A nanobody against a DUF2508 domain protein

A phenylalanine sits in the loop near the N terminus of our target, a DUF2508 domain-containing protein from Oscillospiraceae, giving an aromatic landmark to an otherwise largely helical site. All structures and binding effects here are inferred by computation, not observed.

The target sequence is MKEAFGPADNIADGKMYLRLAADMDNRIAELRDRFNSTGDMQFYYKIQELKKIRREHRDTAALLLRRGELREREKAGKGEHCR

The starting nanobody is QVQLVESGGGLVQAGGTLKLSCAASGSWYLITSMAWYRQAPGKQRELVASITSGGSTNYADSVKGRFTISKDNAENTLYLRMNSLKPEDTAVYYCKARAYEGLRGYYYWGQGTQVTVSS

Folding the sequences together gives this model.
């Protein structure tokens, strides 16, 4: 029930992980509103869990973007013909 | 990894309404988009509707104006609200998710839920 899709594009994947982190911002905002209106601590603990996931997504995005940037520099260097 | 479980299918008369649900669990926070597909007997599986994590939607021409895809972030659940059902909507409806697992992407499918529209 699981299929891999095509070769990774580090920069595109890094941008998608930034999108996933931004989605966590939206979810946290919704939970914060519920916590403020109810005082129910379950929302506070869920927010902390999502903040951790958001950080992990941002770290993964940074890794992928850095790798993609280095690969683009390598492609540009290989295309040069210097004596 | 991601698990998807569909529900809400059944038998309904033409012109009726049905709401399908797809509960996502496991690594739901890695899902980048979700979709509903359907497969009628003797036909290939076809896209019905899709939604991105940012909320952008797309619909097959045959269901535009009748079906609505939506999601509930708090419940990690995808919905398909189906209005004005026709016998040609009879099919098994499948939930599909696109998600990362590490640095690789994967598609995940649910088991399907049967929708039968009687004339």
């Amino acid at each position: 029930m699981k299929e891999a899709f095509g070769p990774a594009d580090n920069i595109a994947d890094g941008k998608m992980y930034l999108r996933l982190a931004a989605d966590m911002d939206n979810r946290i905002a919704e939970l914060r509103d519920r916590f403020n209106s109810t005082g129910d601590m379950q929302f506070y603990y869920k927010i902390q869990e999502l903040k951790k996931i958001r950080r992990e997504h941002r770290d993964t995005a940074a890794l992928l973007l850095r790798r993609g940037e280095l690969r683009e520099r390598e492609k540009a260097g290989k295309g040069e013909h210097c004596r | 990894q991601v698990q998807l479980v569909e529900s809400g299918g059944g038998l309904v008369q033409a012109g009726g309404t049905l709401k399908l649900s797809c509960a996502a669990s496991g690594s739901w926070y890695l899902i980048t988009s979700m979709a509903w597909y359907r497969q009628a007997p003797g036909k290939q599986r076809e896209l019905v509707a899709s939604i991105t994590s940012g909320g952008s939607t797309n619909y097959a021409d045959s269901v535009k104006g009748r079906f609505t895809i939506s999601k509930d972030n708090a419940e990690n659940t995808l919905y398909l609200r189906m209005n004005s059902l026709k016998p040609e909507d009879t099919a098994v409806y499948y939930c599909k998710a696109r998600a990362y697992e590490g640095l690789r992407g994967y598609y995940y499918w649910g088991q399907g839920t049967q929708v039968t529209v009687s004339s």

Numbering runs sequentially along each chain, without an antibody scheme. The binder's CDR1 lies across the target's helices, CDR2 meets target Asp23, and framework Asn73 and Asn76 hydrogen-bond to target Arg27. CDR3 touches the helices and runs alongside the loop carrying that phenylalanine, Phe5.

Let's talk about R98L. It is predicted to hurt binding badly. The binder's Arg98, in CDR3, rests against target Phe5, and with leucine there no reliable complex emerges. Leucine may lack the reach or the flat, charged group that lets arginine lie against a ring.

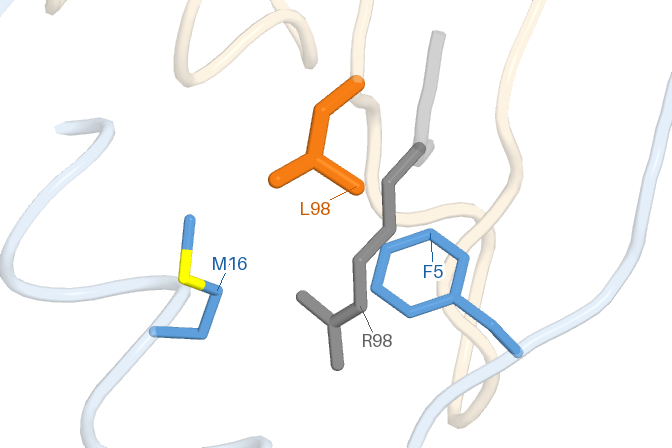
R98L beside target Phe5 and Met16, with the old side chain gray, the new one orange and target residues blue. In every panel, a dashed line is a polar contact in that particular model; only those that persist from model to model count as bonds in the text.

The predicted outcome of G105A with Y108N, both in CDR3, is a gain in binding. Ala105 keeps the backbone hydrogen bond to target Phe5, while Asn108 hydrogen-bonds to target Lys2, where tyrosine only packed. The binder's Glu101 also settles against that lysine, though its Trp109 loses a backbone bond to target Met1. Either substitution could be responsible, and both enter the current lead.

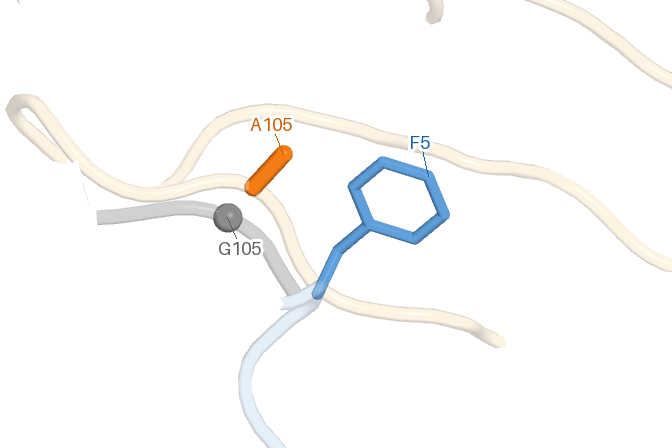
G105A beside target Phe5.

Provided L30I and Y107L are present, the binder's hold is expected to loosen sharply. In the lead, Leu30 of CDR1 contacts target Tyr17 and His57, and Tyr107 of CDR3 contacts target Phe5. The mutant has no dependable pose, and we cannot tell whether altered branching or the missing ring is to blame.

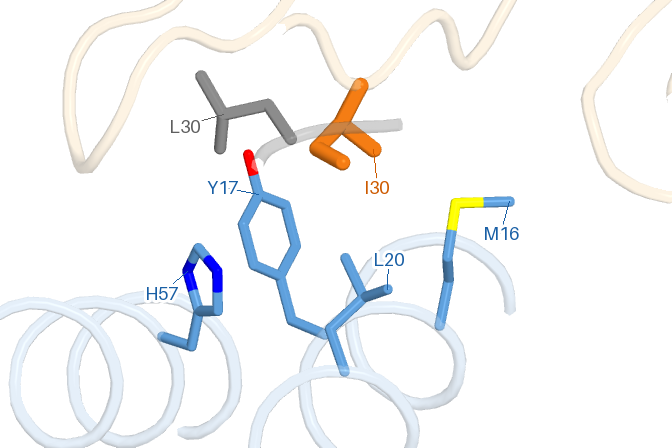
L30I among target Met16, Tyr17, Leu20 and His57.

With T32V, modelled binding improves. This CDR1 position touches target Met16 and Leu20 both before and after. Valine keeps threonine's shape but trades its hydroxyl for a methyl, which probably suits those greasy neighbors better. Val32 joins the lead.

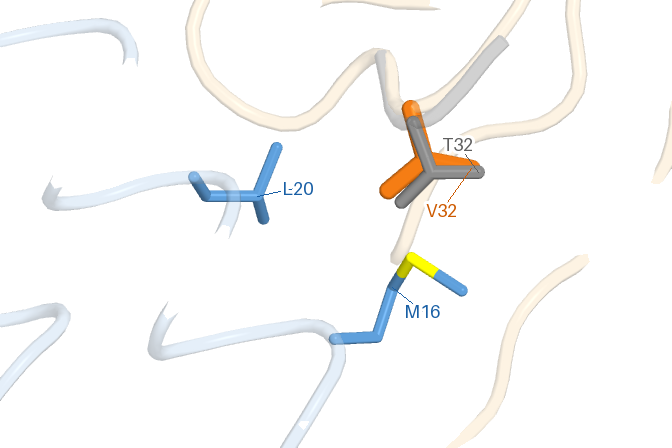
T32V beside target Met16 and Leu20.

Bearing W28Q, Y29I, E101Y and Y107N, the binder is predicted to bind far less strongly. Its Trp28 normally covers target Arg27 and Leu50, Tyr29 meets target Ile53 and His57, Glu101 forms a salt bridge with target Lys2, and Tyr107 lies along target Glu3 and Phe5. With three aromatic side chains and a charge removed together, no convincing pose remains and no single cause stands out.

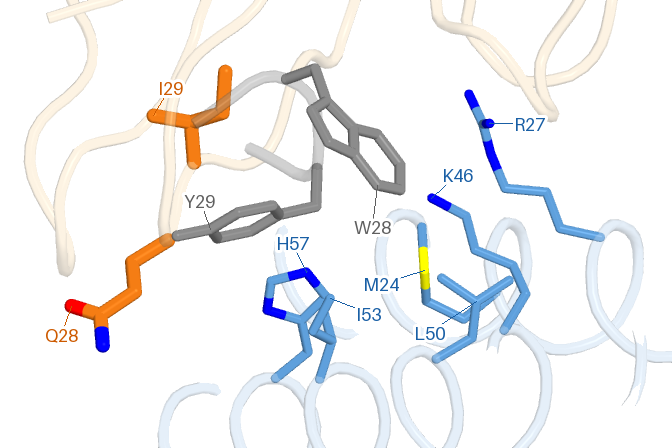
W28Q and Y29I laid onto the earlier pose, near target Arg27, Leu50, Ile53 and His57.

Introduced together, Y29H, L30V, I31V and R98K are a large predicted setback. The binder docks differently. His29 retains the tyrosine's contacts, position 31 still only grazes target Leu20, and Lys98 keeps target Phe5 while adding a salt bridge to target Asp13. Val30, however, replaces leucine's packing on target Tyr17 and His57 with just a backbone bond to Tyr17. A new salt bridge need not mean a better interface.

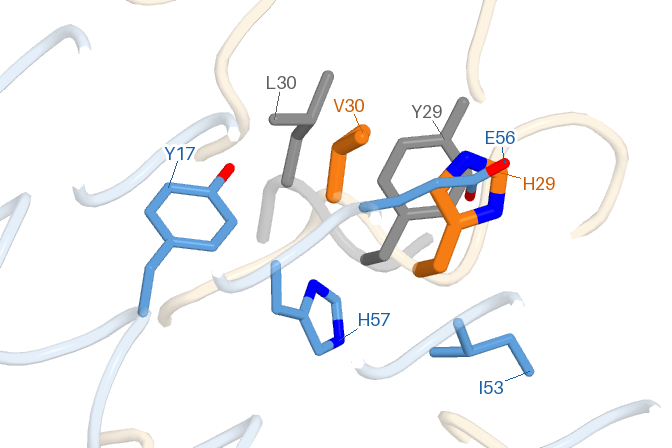
Y29H and L30V near target Tyr17, Ile53 and His57, with the old binder laid onto the new pose.

Consider S53H with Y106L. The pair is predicted to hurt binding severely. In CDR2, serine touched only target Asp23, whereas histidine hydrogen-bonds to it and reaches target Met16, Arg19 and Leu20. But the binder shifts, its Trp28 leaving target Arg27 and Leu50 and its Leu30 leaving target Tyr17. In CDR3, Leu106 loses the tyrosine's contacts with target Lys2, Glu3 and Ala4. The local gain seems to be outweighed elsewhere.

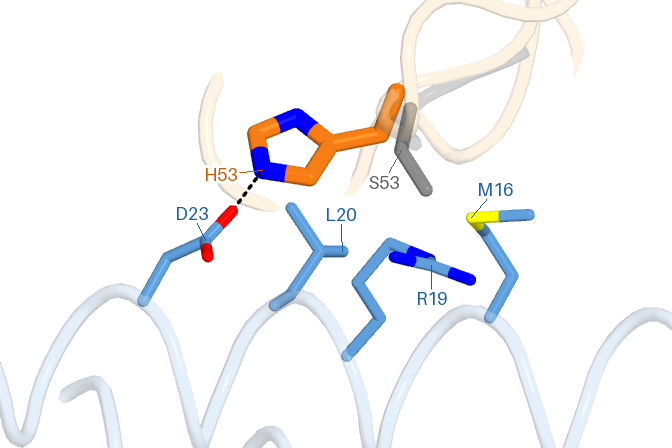
S53H near target Met16, Arg19, Leu20 and Asp23, with the old binder laid onto the new pose.

The computed outcome of I31Y is a large loss of binding. Ile31 of CDR1 only brushes target Leu20, yet tyrosine changes the pose and finds no lasting partner. Perhaps this position shapes the binder's loop and cannot accommodate a ring.

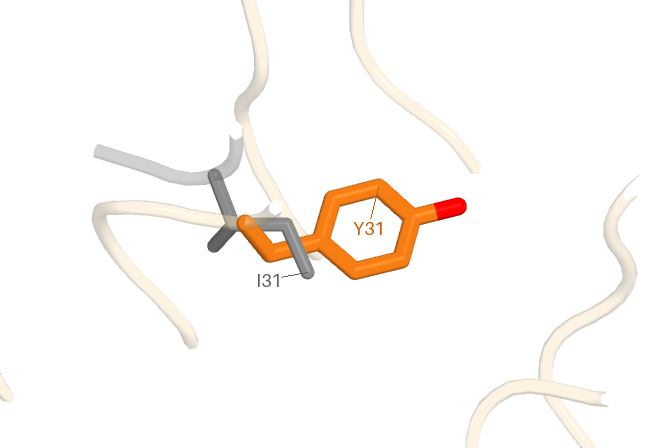
I31Y with the old binder laid onto the new pose, and no target residue close enough to draw.

Provided R98W, E101Y, L103H and A105Y are present, the modelled hold loosens greatly. In the lead, these CDR3 positions supply packing on target Phe5, the salt bridge to target Lys2, packing on target Leu64 and a backbone bond to Phe5, respectively. Four new rings may overcrowd the loop, but the mutant gives no trustworthy pose in which to check.

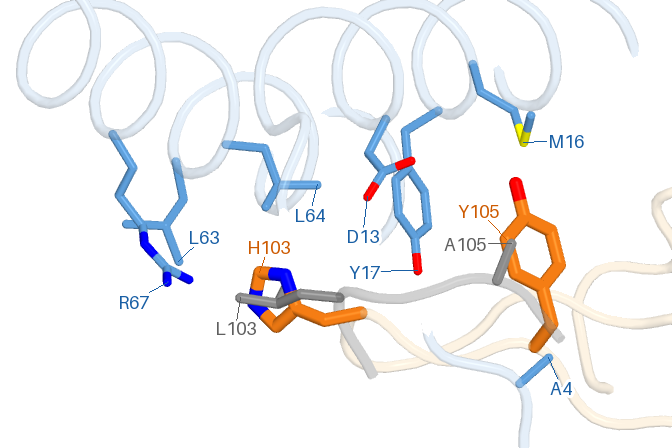
L103H and A105Y near target Ala4, Tyr17, Leu64 and Arg67.

With Y29I and R104W, predicted binding weakens drastically. The binder gives up the ring lying on target Ile53 and the CDR3 arginine that hydrogen-bonds to the backbone of target Gly6. No stable placement is found. Both mutants carrying Ile29 fare this way, though neither tests it alone.

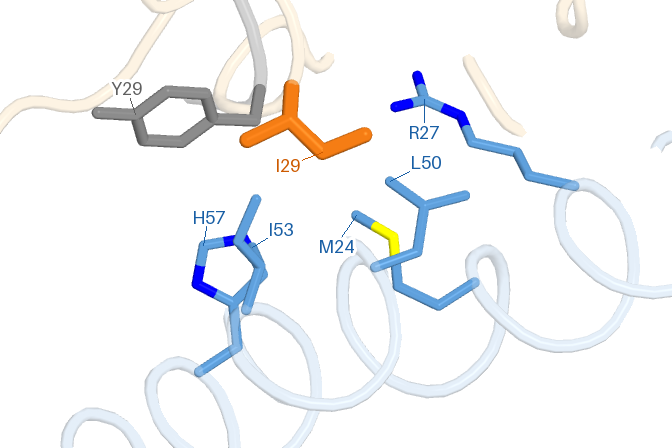
Y29I near target Leu50, Ile53 and His57.

Bearing N108Y, the binder is expected to bind less strongly. Asn108 only skims target Lys2 in the current lead. The restored tyrosine packs on that lysine, binder Ala105 gains contact with target Phe5, and binder Trp109 regains its bond to target Met1. Yet binder Glu101 stops packing against Lys2. This reversal supports asparagine in its own right, possibly because it leaves the glutamate room.

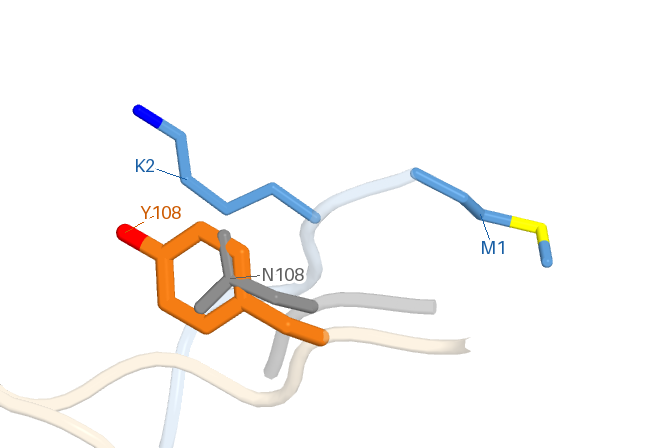
N108Y beside target Met1 and Lys2.

Introduced into the lead, Y29W, V32H, G102I and L103D are a major setback in the prediction, which yields no reliable complex. Tryptophan adds bulk by target Ile53, while histidine and aspartate put polar groups where the binder met target Met16, Leu20 and Leu64. Isoleucine replaces a glycine whose backbone bonds to target Tyr17. Any of these could spoil the fit.

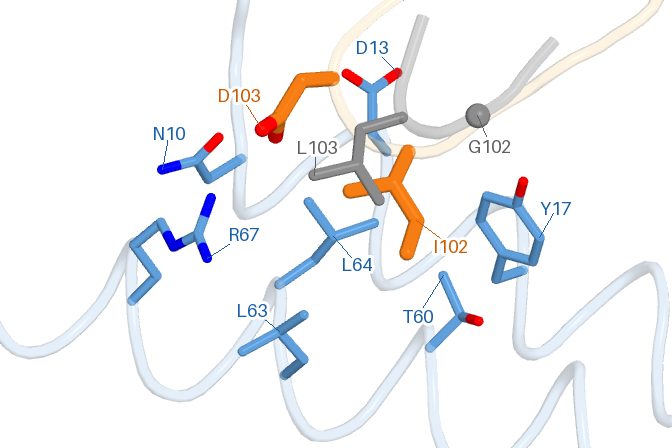
L103D and G102I laid onto the earlier pose, near target Asp13, Tyr17 and Leu64.

Now take L30N, R104K, A105G and Y106F. They are predicted to hurt binding greatly. Gly105 and Phe106 preserve their predecessors' contacts, and the binder's Tyr100 and Leu103 even pick up target Phe5 and Leu63, respectively. But Asn30 trades packing on target Tyr17 and His57 for a hydrogen bond to His57, and Lys104 loses the bond to target Gly6. Those two losses are plausible causes, though unproven.

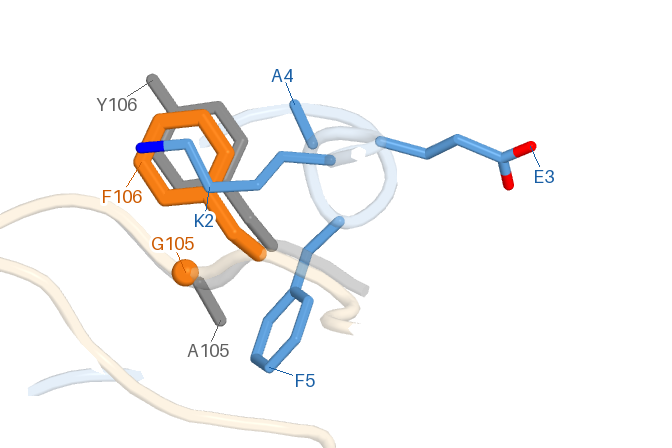
Y106F and A105G along target Lys2, Glu3, Ala4 and Phe5.

The expected outcome of W28T, S53T, R104S and Y107L is a steep loss of binding. The replaced residues touch target Arg27 and Leu50, Asp23, Gly6, and Glu3 and Phe5, respectively. All three CDRs change at once, with three large side chains shrinking, and the pose is too uncertain to apportion blame.

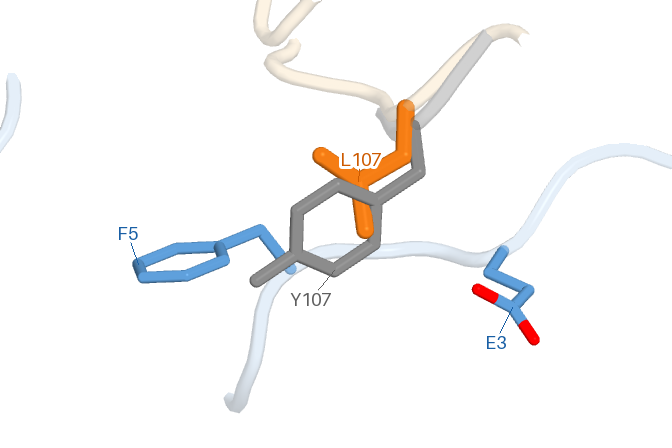
Y107L laid onto the earlier pose, beside target Glu3 and Phe5.

Provided S53R is present, the computed hold loosens dramatically. Arginine might seem a natural partner for target Asp23, which the serine touches, but it lies against target Arg27 instead. The binder shifts, its Asn73 and Asn76 lose hydrogen bonds to Arg27, and its Trp28 leaves target Leu50. The long, positive side chain appears to disrupt the network around that arginine.

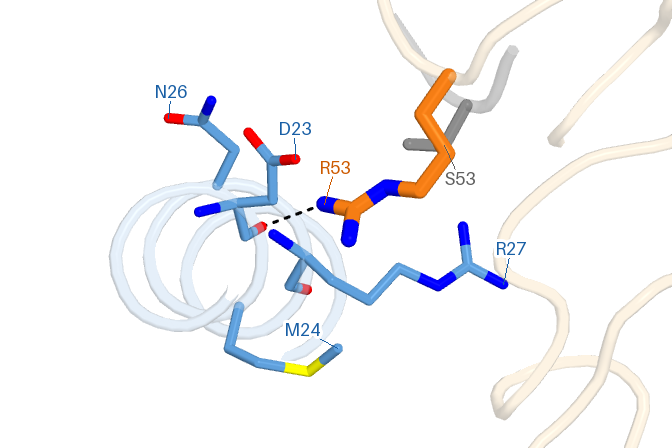
S53R near target Asp23 and Arg27, with the old binder laid onto the new pose.

With Y100F and L103D, modelled binding weakens a great deal. Phe100 still packs on target Asp13, Met16 and Tyr17 but lacks the hydroxyl that bonded to Asp13. Asp103 scarcely reaches target Leu64 and brings a like charge near Asp13. Elsewhere, binder Asn73 exchanges a bond to target Arg27 for one to target Glu30, Glu101 stops packing on target Lys2, and Ala105 loses its bond to target Phe5. Both substitutions look chemically costly.

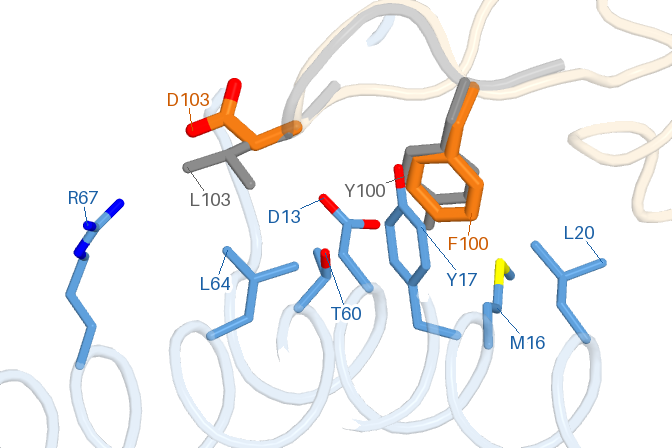
Y100F and L103D near target Asp13, Met16, Tyr17 and Leu64.

Bearing S53I, G54E, L103I and Y107D, the binder is predicted to bind more strongly. Ile53 extends serine's contact with target Asp23 to Arg19 and Leu20, and Glu54 makes a salt bridge to that arginine where glycine offered nothing. Ile103 keeps target Leu64. Asp107 abandons target Glu3 and Phe5 and only grazes Lys2, so Tyr107 is dispensable in this setting. Binder Arg104 gains target Ala4, while Glu101 loses its packing on Lys2 but keeps the salt bridge. CDR2 is a likely source of the gain, though nothing isolates it, and all four substitutions enter the lead.

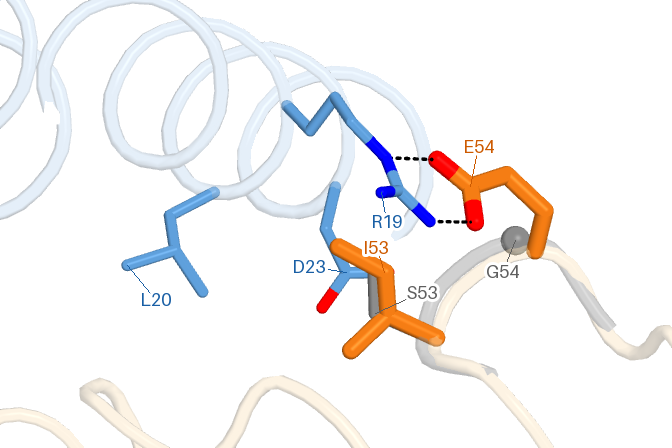
S53I and G54E beside target Arg19, Leu20 and Asp23.

The best design overall therefore combines T32V, S53I, G54E, L103I, G105A, Y107D and Y108N. Its interface is confidently modelled, and its predicted binding is far better than the starting nanobody's.

Its sequence is QVQLVESGGGLVQAGGTLKLSCAASGSWYLIVSMAWYRQAPGKQRELVASITIEGSTNYADSVKGRFTISKDNAENTLYLRMNSLKPEDTAVYYCKARAYEGIRAYDNWGQGTQVTVSS

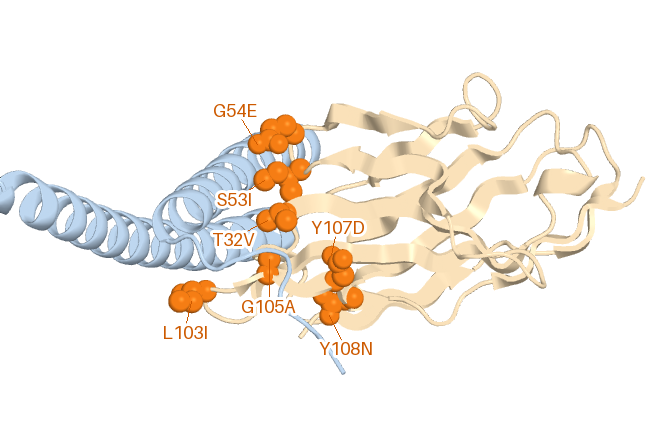
The final complex, with the target pale blue, the binder pale orange and side chains that differ from the start as orange spheres.

On the target's helices, the predictions favor hydrophobic packing edged with polar bonds. That means aromatics at binder positions 28 and 29, leucine at 30, valine at 32 against target Met16 and Leu20, an aliphatic residue at 103 against target Leu64, and Tyr100 bonded to target Asp13. Binder Ile53 and Glu54 suit the patch around target Arg19, and Asn73 and Asn76 hold target Arg27.

Along the target's N-terminal loop, they favor binder Arg98 against Phe5, Glu101 and Asn108 toward Lys2, Arg104 toward Gly6, a small residue at 105 and a ring at 106. Several of these preferences rest only on combined substitutions. The clearest things to avoid in the binder are leucine at 98, tyrosine at 31 or 108, and arginine at 53, along with new contacts that come at the price of dislodging CDR1.